Engineer: A tryptophan in a loop, with aromatic side chains and several arginines around it, marks this site on a bacterial DUF4365 domain-containing protein.

The target sequence is: MVVEFRDVIGFRGEKLVELRLTDYSHFEKPLFRPGFLGEKWPSIDFYVELNSVRGKRPYFFAQVKTTSSALSAESTHLSISSRKRDIERLLRIPGPTYIFGVHEPTGRVFVRSIHTGMPVQAITRIPVAYELTSTNLEVLHREVRDFWSANDHKPAASVFS

The starting design, a 79-residue minibinder, is: EKLSMEEIYKRFYKPLKEFKEKFDGEGNEDLYPRLKHFFQVFLVLYDDDDDDFIDEDTVDDFAHFIVKRFADFDDYDHE

Modelled complex:
């Protein structure tokens, strides 16, 4: 069976997300336990649990969007393609949800939140400041952990807005 | 074909409830609320129009995925 190049890029993006979320180079243990949900799930690709939290294990859902669009040192945003329909579904899911943008040529992974009060429209850009560096992995972990300790049903604010 | 809400309940929620009853107690008190949240996610995804239809096999796969992940939830960090 011939696998189209675009399918390979998407597959690699999903693996790059798993590798980034399980990065342990700056931590005693990886901060996250991603679970890939498979291709048949509409709108979501991952169920991700947090490690290193006592009691109930916090979690979030995420969609992955992979791009080969140019990304230079002067770029302020990663360009991605998403569907309004997917954003609508992600907004309705209880609990924290995110879009991961992957720049496949460099392997860099970026994150943008889905939160109440955001415009209901396709997300086409993720600020480069939202790259999942070691610092931002800690920020994401803290944000999701804190949400579940407050017992709300959907975040209204995010560092990655 | 799309499943009716009654069929979704029988295939997804009922087995997860039976799983909860099997493992209830001994530190499993929060398992049922977590399963209830995942059922709500499933309803959101299945309540859509025809664009990204969820079929019967996907419902079964999700149920097994959730049960497997919750069977392993005893992993705690140590100080």
């Amino acid at each position: 069976m011939v696998v189209e190049f675009r399918d390979v890029i998407g597959f690699r993006g999903e693996k790059l997300v798993e590798l980034r979320l399980t990065d342990y180079s700056h931590f005693e243990k990886p901060l996250f336990r991603p679970g890939f949900l498979g291709e048949k799930w509409p709108s979501i690709d991952f169920y991700v649990e947090l490690n290193s939290v006592r009691g109930k294990r916090p979690y979030f859902f995420a969609q992955v969007k992979t791009t080969s669009s140019a990304l230079s040192a002067e770029s302020t945003h990663l360009s991605i393609s998403s569907r309004k329909r997917d954003i609508e579904r992600l907004l309705r899911i209880p609990g924290p949800t995110y879009i991961f943008g992957v720049h496949e040529p460099t392997g860099r992974v970026f994150v943008r939140s889905i939160h109440t009060g955001m415009p209901v429209q396709a997300i086409t850009r993720i600020p480069v400041a939202y790259e999942l560096t070691s610092t931002n992995l800690e920020v994401l972990h803290r944000e999701v952990r804190d949400f579940w300790s407050a017992n709300d049903h959907k975040p209204a604010a995010s560092v990655f807005s | 074909e799309k499943l009716s809400m009654e069929e979704i309940y029988k295939r997804f929620y009922k087995p997860l409830k039976e799983f909860k009853e099997k493992f209830d107690g001994e530190g499993n008190e929060d398992l049922y609320p977590r399963l209830k949240h995942f059922f709500q996610v499933f309803l959101v995804l299945y309540d859509d129009d025809d664009d990204d239809f969820i079929d019967e096999d996907t419902v079964d796969d999700f149920a097994h995925f959730i049960v497997k992940r919750f069977a392993d939830f005893d992993d705690y960090d140590h100080e």

How do they meet?

Analyst: All structures and binding effects here are computational estimates, which only experiments could confirm. On the binder's second helix, Phe38 lies against target Tyr47, Tyr59 and Phe61, while Leu45 touches the target's tryptophan, Trp41. The third helix sets Phe62 against Trp41 too, and aspartates in the binder's connecting loop pair with target Arg89 and Arg92.

Engineer: What does p.Asp51Gln do in that loop?

Analyst: Predicted binding is essentially unchanged, so the starting design stays. Neither side chain keeps a hold on the target. Nearby, target Pro94 trades binder Val41 for His37 as its partner.

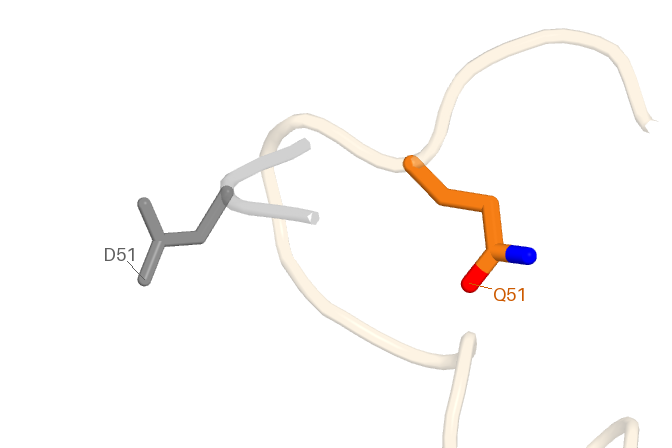
The p.Asp51Gln edit, with the old binder laid onto the new pose, shows the old side chain in gray and the new in orange, while target residues, blue in close-ups, are too distant to appear. In every panel, a dashed line is a polar contact in that particular model; the discussion ignores those that don't recur across predictions.

Engineer: And p.Asp75Glu, in the binder's tail?

Analyst: The modelled interface holds level, and the edit is dropped. Neither acid makes a lasting contact with the target.

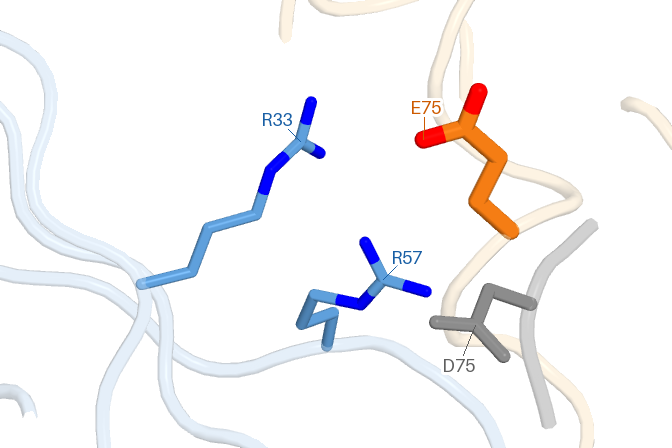
The p.Asp75Glu edit is shown with target Arg33 and Arg57.

Engineer: What about p.His37Asp in the second helix, with p.Thr58Phe and p.Phe62Ala in the third?

Analyst: This variant is predicted to strengthen binding and becomes the best design so far. Binder Asp37 keeps the histidine's hydrogen bond to target Tyr59 and leans on that ring instead of target Trp148. Binder Phe58 reaches target Trp41 as well as Lys40, which threonine already touched. Ala62 still meets Trp41, and binder Phe38 now joins it. Moving a ring from position 62 to 58 may enclose the tryptophan better, though no edit is isolated.

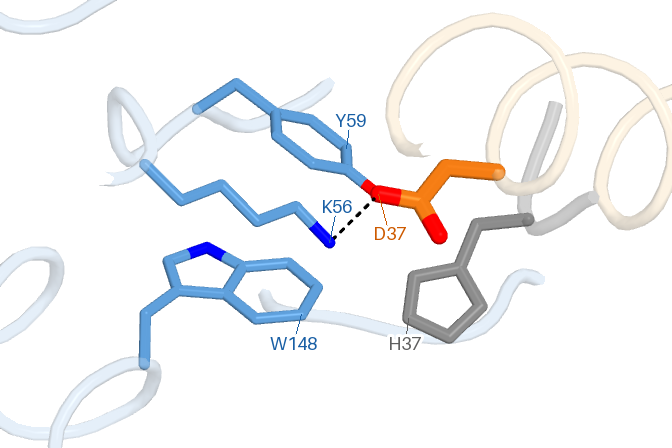
The p.His37Asp edit is shown with target Lys56, Tyr59 and Trp148.

Engineer: How do p.Phe58Asn, p.Phe65Trp and p.Arg69Gly fare, all in the third helix?

Analyst: They are predicted to weaken binding and are discarded. No reliable pose emerges, so only the old contacts offer clues. Binder Phe58 covered target Lys40 and Trp41, Phe65 fitted against target Gly35, Leu37 and Tyr47, and Arg69 bonded to target Arg33 and Glu49. Lost packing, an oversized ring or a helix loosened by glycine could each contribute.

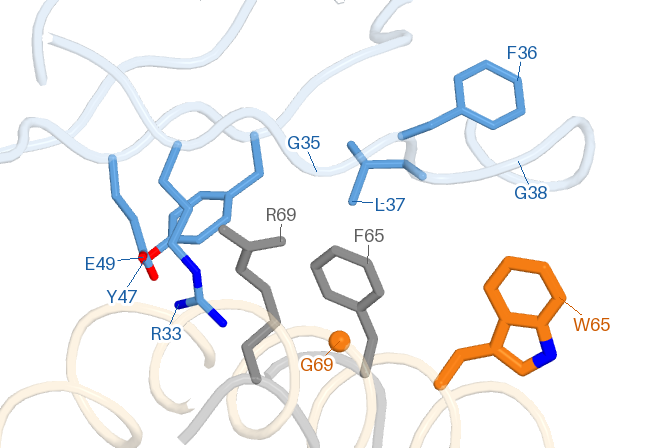
The p.Arg69Gly and p.Phe65Trp edits are laid onto the earlier pose, with target residues including Arg33, Leu37, Tyr47 and Glu49.

Engineer: What happens with p.Val44Pro, p.Asp48Leu and p.Phe58Ile?

Analyst: Predicted binding weakens sharply, and none is kept. The variant cannot be placed with confidence. Previously, binder Val44 touched target Arg92 and Ile93, and Asp48 formed salt bridges with target Arg85 and Arg89. Proline may distort the second helix, leucine cannot pair with arginine, and isoleucine removes the ring beside target Trp41.

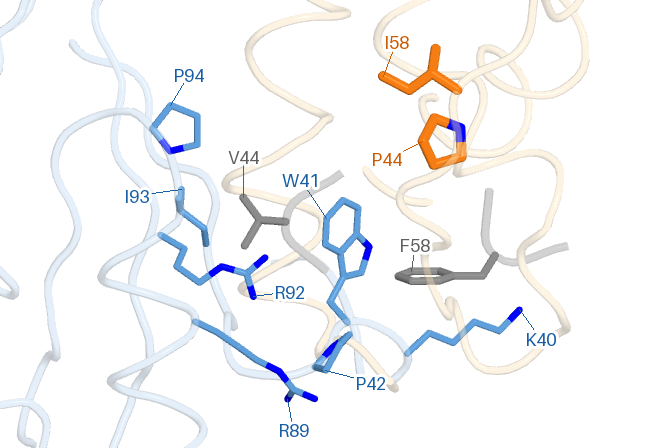
The p.Phe58Ile and p.Val44Pro edits are laid onto the earlier pose, with target residues including Lys40, Trp41, Arg92 and Ile93.

Engineer: And p.Asp61Met in the third helix, with p.Phe73Arg and p.Tyr76Arg in the tail?

Analyst: The modelled interface improves, and all three carry forward. Binder Phe73 rested against target Arg33 and Arg57. Arg73 still touches Arg57 and adds a salt bridge to target Glu49, which may outweigh repulsion from those arginines. Binder Met61 only grazes target Lys40, as aspartate did, and Arg76 loses the tyrosine's faint touch on Arg33. The bridge is a plausible cause, but its share is unknown.

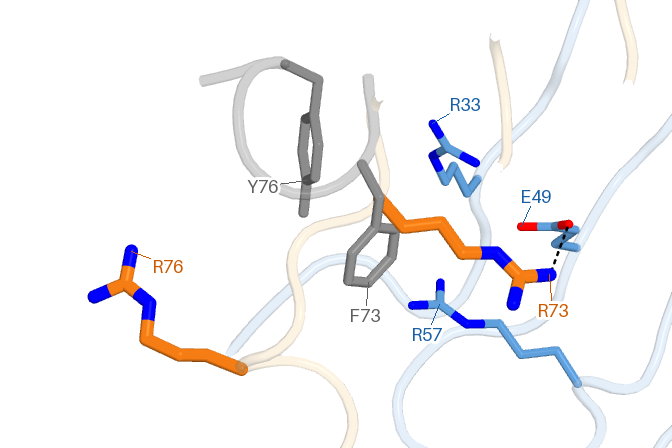
The p.Phe73Arg and p.Tyr76Arg edits are shown with target Arg33, Glu49 and Arg57.

Engineer: What of the loop edits p.Asp47Thr, p.Asp49Glu, p.Asp52Gln and p.Arg73Val?

Analyst: Together they are predicted to weaken binding greatly, so the best design so far stands. There is no trustworthy pose, but valine cannot keep the bridge to target Glu49. Of the binder's edited aspartates, Asp47 brushed target Arg92 and the others had no stable partner. Removing negative charge near an arginine-rich surface might still be costly.

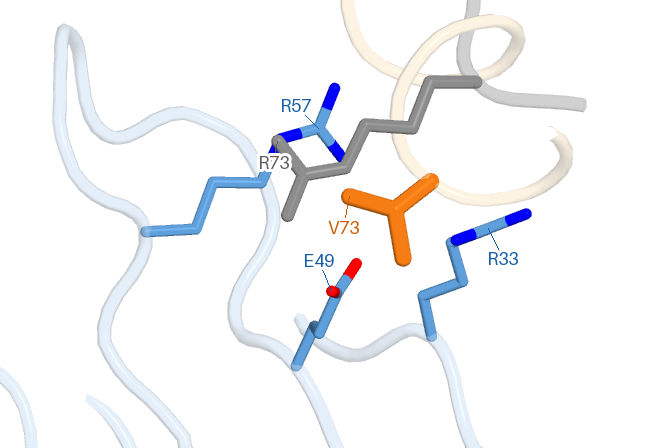
The p.Arg73Val edit is laid onto the earlier pose, with target Arg33, Glu49 and Arg57.

Engineer: How does p.Phe42Ile do, in the second helix?

Analyst: It is predicted to strengthen binding and is adopted. Both side chains lie against target Trp41, so the contacts alone do not explain the gain. This edit stands alone and earns the credit, perhaps because a smaller hydrophobic group fits more easily among the rings around the tryptophan.

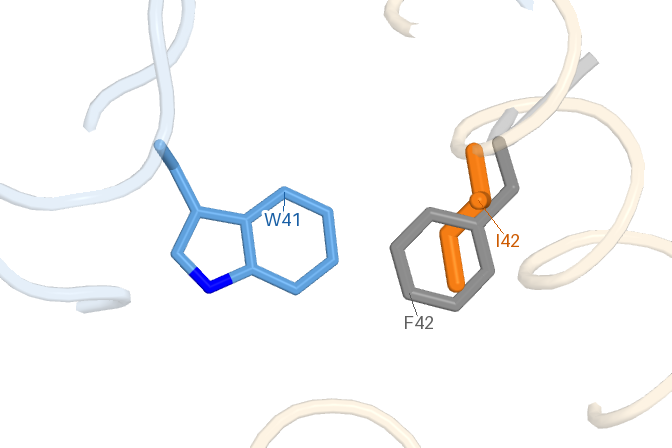
The p.Phe42Ile edit is shown with target Trp41.

Engineer: And p.Val67Ile, in the third helix?

Analyst: There is no appreciable change in predicted binding, and valine stays. Neither residue engages the target steadily.

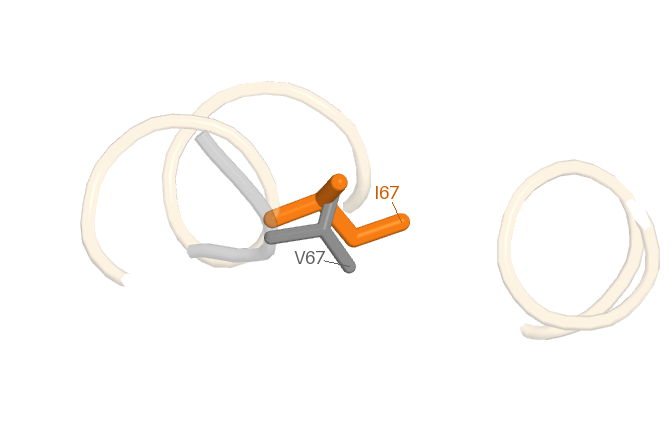
The p.Val67Ile edit is shown with no target residue near enough to draw.

Engineer: Suppose p.Val67Ile comes with p.Asp24Glu, p.Val44Ile and p.Asp77Glu?

Analyst: Then the modelled interface improves, giving a new best design so far. Binder Ile44 touches target Arg92 as valine did, positions 24 and 67 remain unengaged, and Glu77 skims target Arg54 and Gly55 instead of Lys29. Elsewhere, binder Leu45 gains packing against the target's Ile44, while binder Asp48 adds a backbone hydrogen bond to target Arg89 and contact with Arg92. This region may settle more snugly, though the responsible edit is unclear.

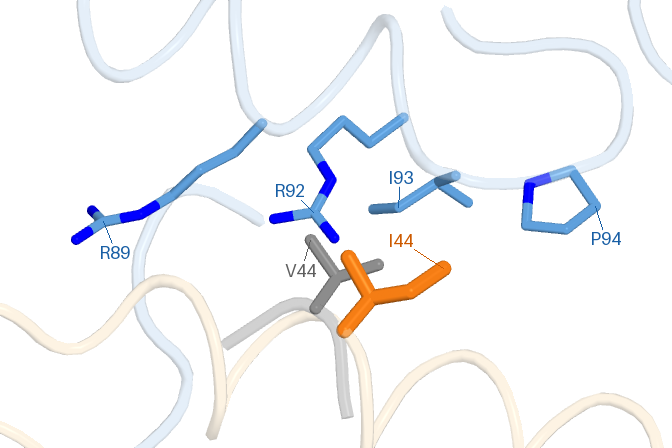
The p.Val44Ile edit is shown with target Arg89, Arg92, Ile93 and Pro94.

Engineer: What does p.Tyr46Phe do at the end of the second helix?

Analyst: Predicted binding stays about the same, so it is not taken up. Phe46 reaches target Pro42, where tyrosine had no steady partner. Binder Ile42 and Ile44 pick up target Trp41 and Ile93, respectively, and the backbone bond to target Arg89 passes from binder Asp48 to Leu45. Asp48 also loses packing against target Arg89 and Arg92, so gains and losses may cancel.

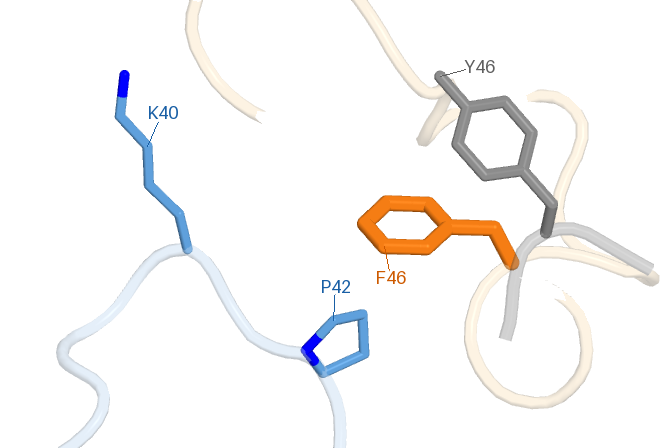
The p.Tyr46Phe edit is shown with target Lys40 and Pro42.

Engineer: How about p.Asp51Glu, p.Phe58Tyr and p.Asp75Glu?

Analyst: The modelled interface deteriorates, and the variant is set aside. Binder Tyr58 hydrogen-bonds to target Lys40 but gives up the phenylalanine's contact with Trp41 and Pro42. Binder Glu75 loses the salt bridge that Asp75 by now makes with target Arg57, and position 51 stays unengaged. Binder Asp48 and Ile54 also lose contacts with target Arg89 and Pro42, respectively. The new hydrogen bond apparently cannot repay these losses.

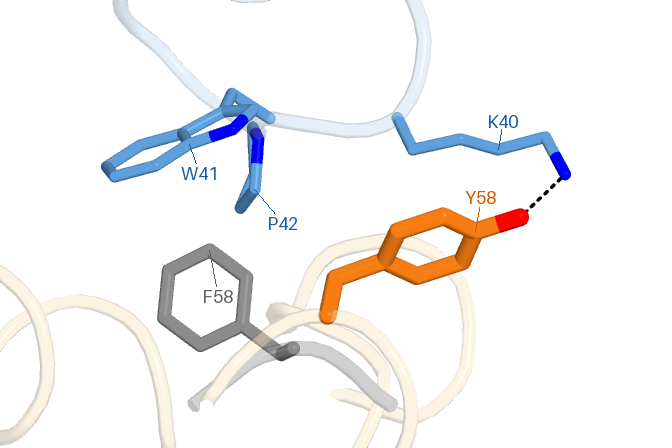
The p.Phe58Tyr edit is shown with target Lys40, Trp41 and Pro42.

Engineer: And the helix edits p.Leu35Ala, p.Tyr46Phe and p.Met61Ser?

Analyst: This set is predicted to strengthen binding and becomes the best design so far. Binder Phe46 again meets target Pro42, with the same neighbouring shifts. Ser61 abandons the packing that methionine had developed against target Lys40 and Trp41, and binder position 35 has no stable target contact either way. Since p.Tyr46Phe alone was neutral, one or both companions probably matter, but the contacts do not show why.

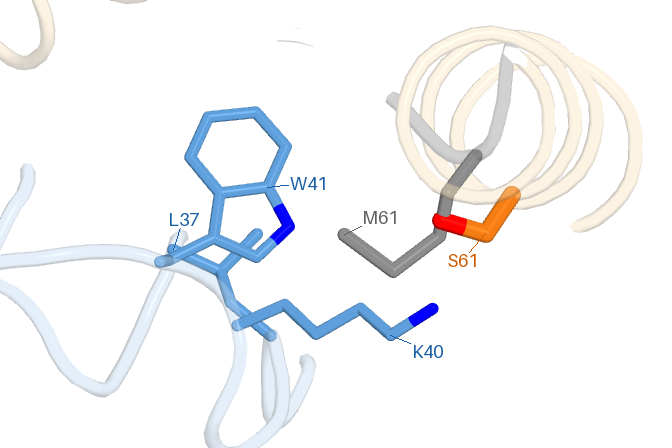
The p.Met61Ser edit is shown with target Leu37, Lys40 and Trp41.

Engineer: What follows from p.Glu29Met, p.Asp48Asn and p.Phe58Ile?

Analyst: The modelled interface deteriorates severely, and the edits are dropped. Binder Asp48 bridged target Arg85 and Arg89, whereas neutral Asn48 hardly reaches Arg85. Binder Ile58 still touches target Lys40 and Trp41, and Met29 loses only a glancing contact with target Gly55. The lost charge is a likely contributor, although isoleucine may also cover the tryptophan less well than a flat ring.

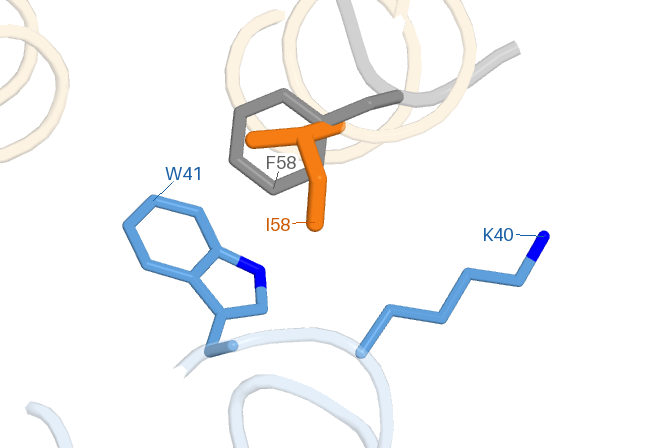
The p.Phe58Ile edit is shown with target Lys40 and Trp41.

Engineer: And p.Glu21Asp in the first helix, p.Asp51Glu in the loop and p.Ile66Val in the third helix?

Analyst: They leave predicted binding much as it was and are not retained. All are conservative, and none of these positions holds the target before or after.

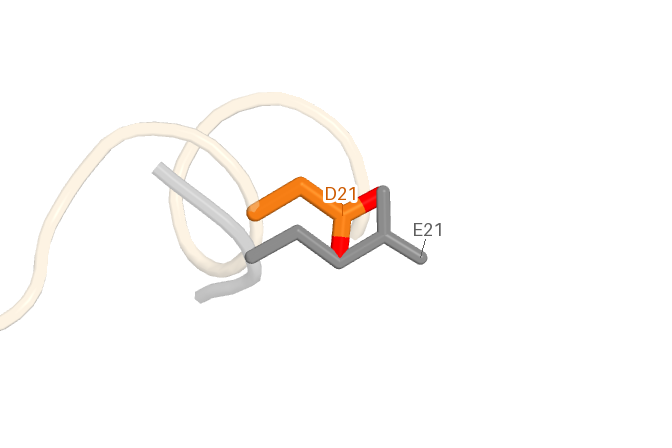
The p.Glu21Asp edit is shown with no target residue near enough to draw.

Engineer: What about p.Asp48Glu, p.Asp52Leu and p.Arg73Tyr in the loops?

Analyst: The modelled interface comes out about even, so the best design so far is unchanged. Binder Glu48 keeps its charge but loses the bridges to target Arg85 and Arg89, while Leu52 settles against target Pro42, which aspartate only brushed. Binder Tyr73 swaps the salt bridge to target Glu49 for a hydrogen bond and lies against target Arg33 and Arg57 without repulsion. Binder Arg69 replaces Arg34 in bridging Glu49, Arg76 nears the like-charged target Arg33, and binder Asp30 and Asp75 lose their bonds to Arg57. These trades may balance, which suggests that the direct bridges from position 48 are not indispensable.

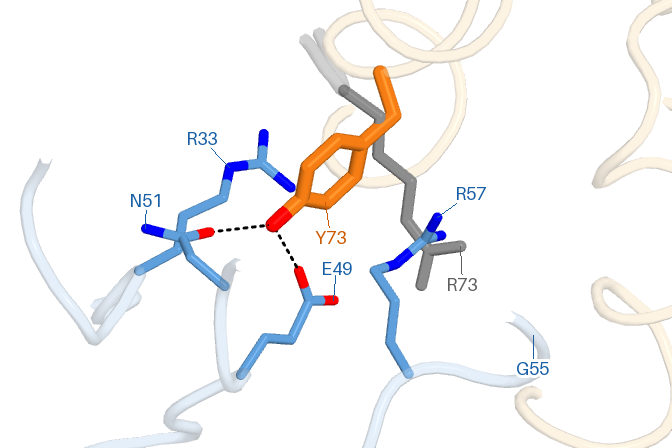
The p.Arg73Tyr edit is shown with target residues including Arg33, Glu49 and Arg57.

Engineer: Which design is best overall?

Analyst: The one that added p.Leu35Ala, p.Tyr46Phe and p.Met61Ser to the edits already kept. It is predicted to bind far more strongly than the start, with a confidently modelled interface.

Its sequence is: EKLSMEEIYKRFYKPLKEFKEKFEGEGNEDLYPRAKDFFQVILILFDDDDDDFIDEDFVDSAAHFIIKRFADRDDREHE

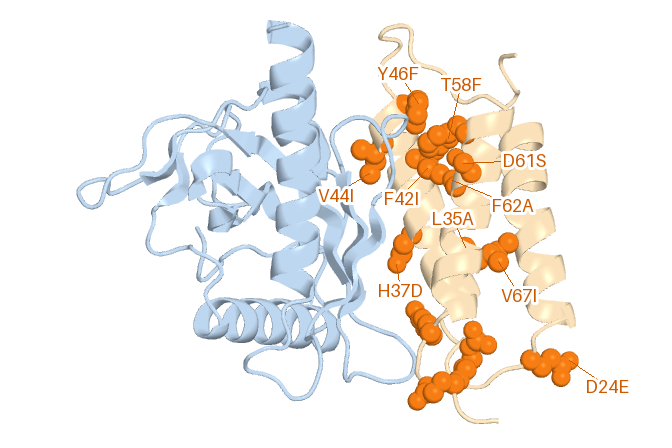
The whole final complex shows the target in pale blue and the binder in pale orange, with side chains that differ from the start as orange spheres.

Engineer: So what does this target want from a binder?

Analyst: The predictions favor a hydrophobic collar around target Trp41, made of binder Phe38, Ile42, Leu45, Phe58 and a small Ala62. Isoleucine over phenylalanine at 42 is the only gain traced to a single edit. Beside that collar, binder Val41 and Ile44 cover target Ile93, and binder Phe65 covers target Leu37 and Tyr47.

At the rim, they favor matching charges and hydrogen bonds. Binder Asp47 and Asp48 face target Arg85, Arg89 and Arg92, and binder Asp75 pairs with target Arg57. Binder Arg34 and Arg73 meet target Glu49, though tyrosine at 73 is tolerated in one combination. Binder Asp37 bonds to target Tyr59, and binder Arg69 to the target backbone at Arg33 and Pro34.

The things to avoid are inferred from grouped edits: replacing binder Phe58, even with tyrosine, neutralizing position 48, stripping the polar group from 73, and putting proline or glycine into the contacting helices. Each appears only in variants predicted to weaken binding.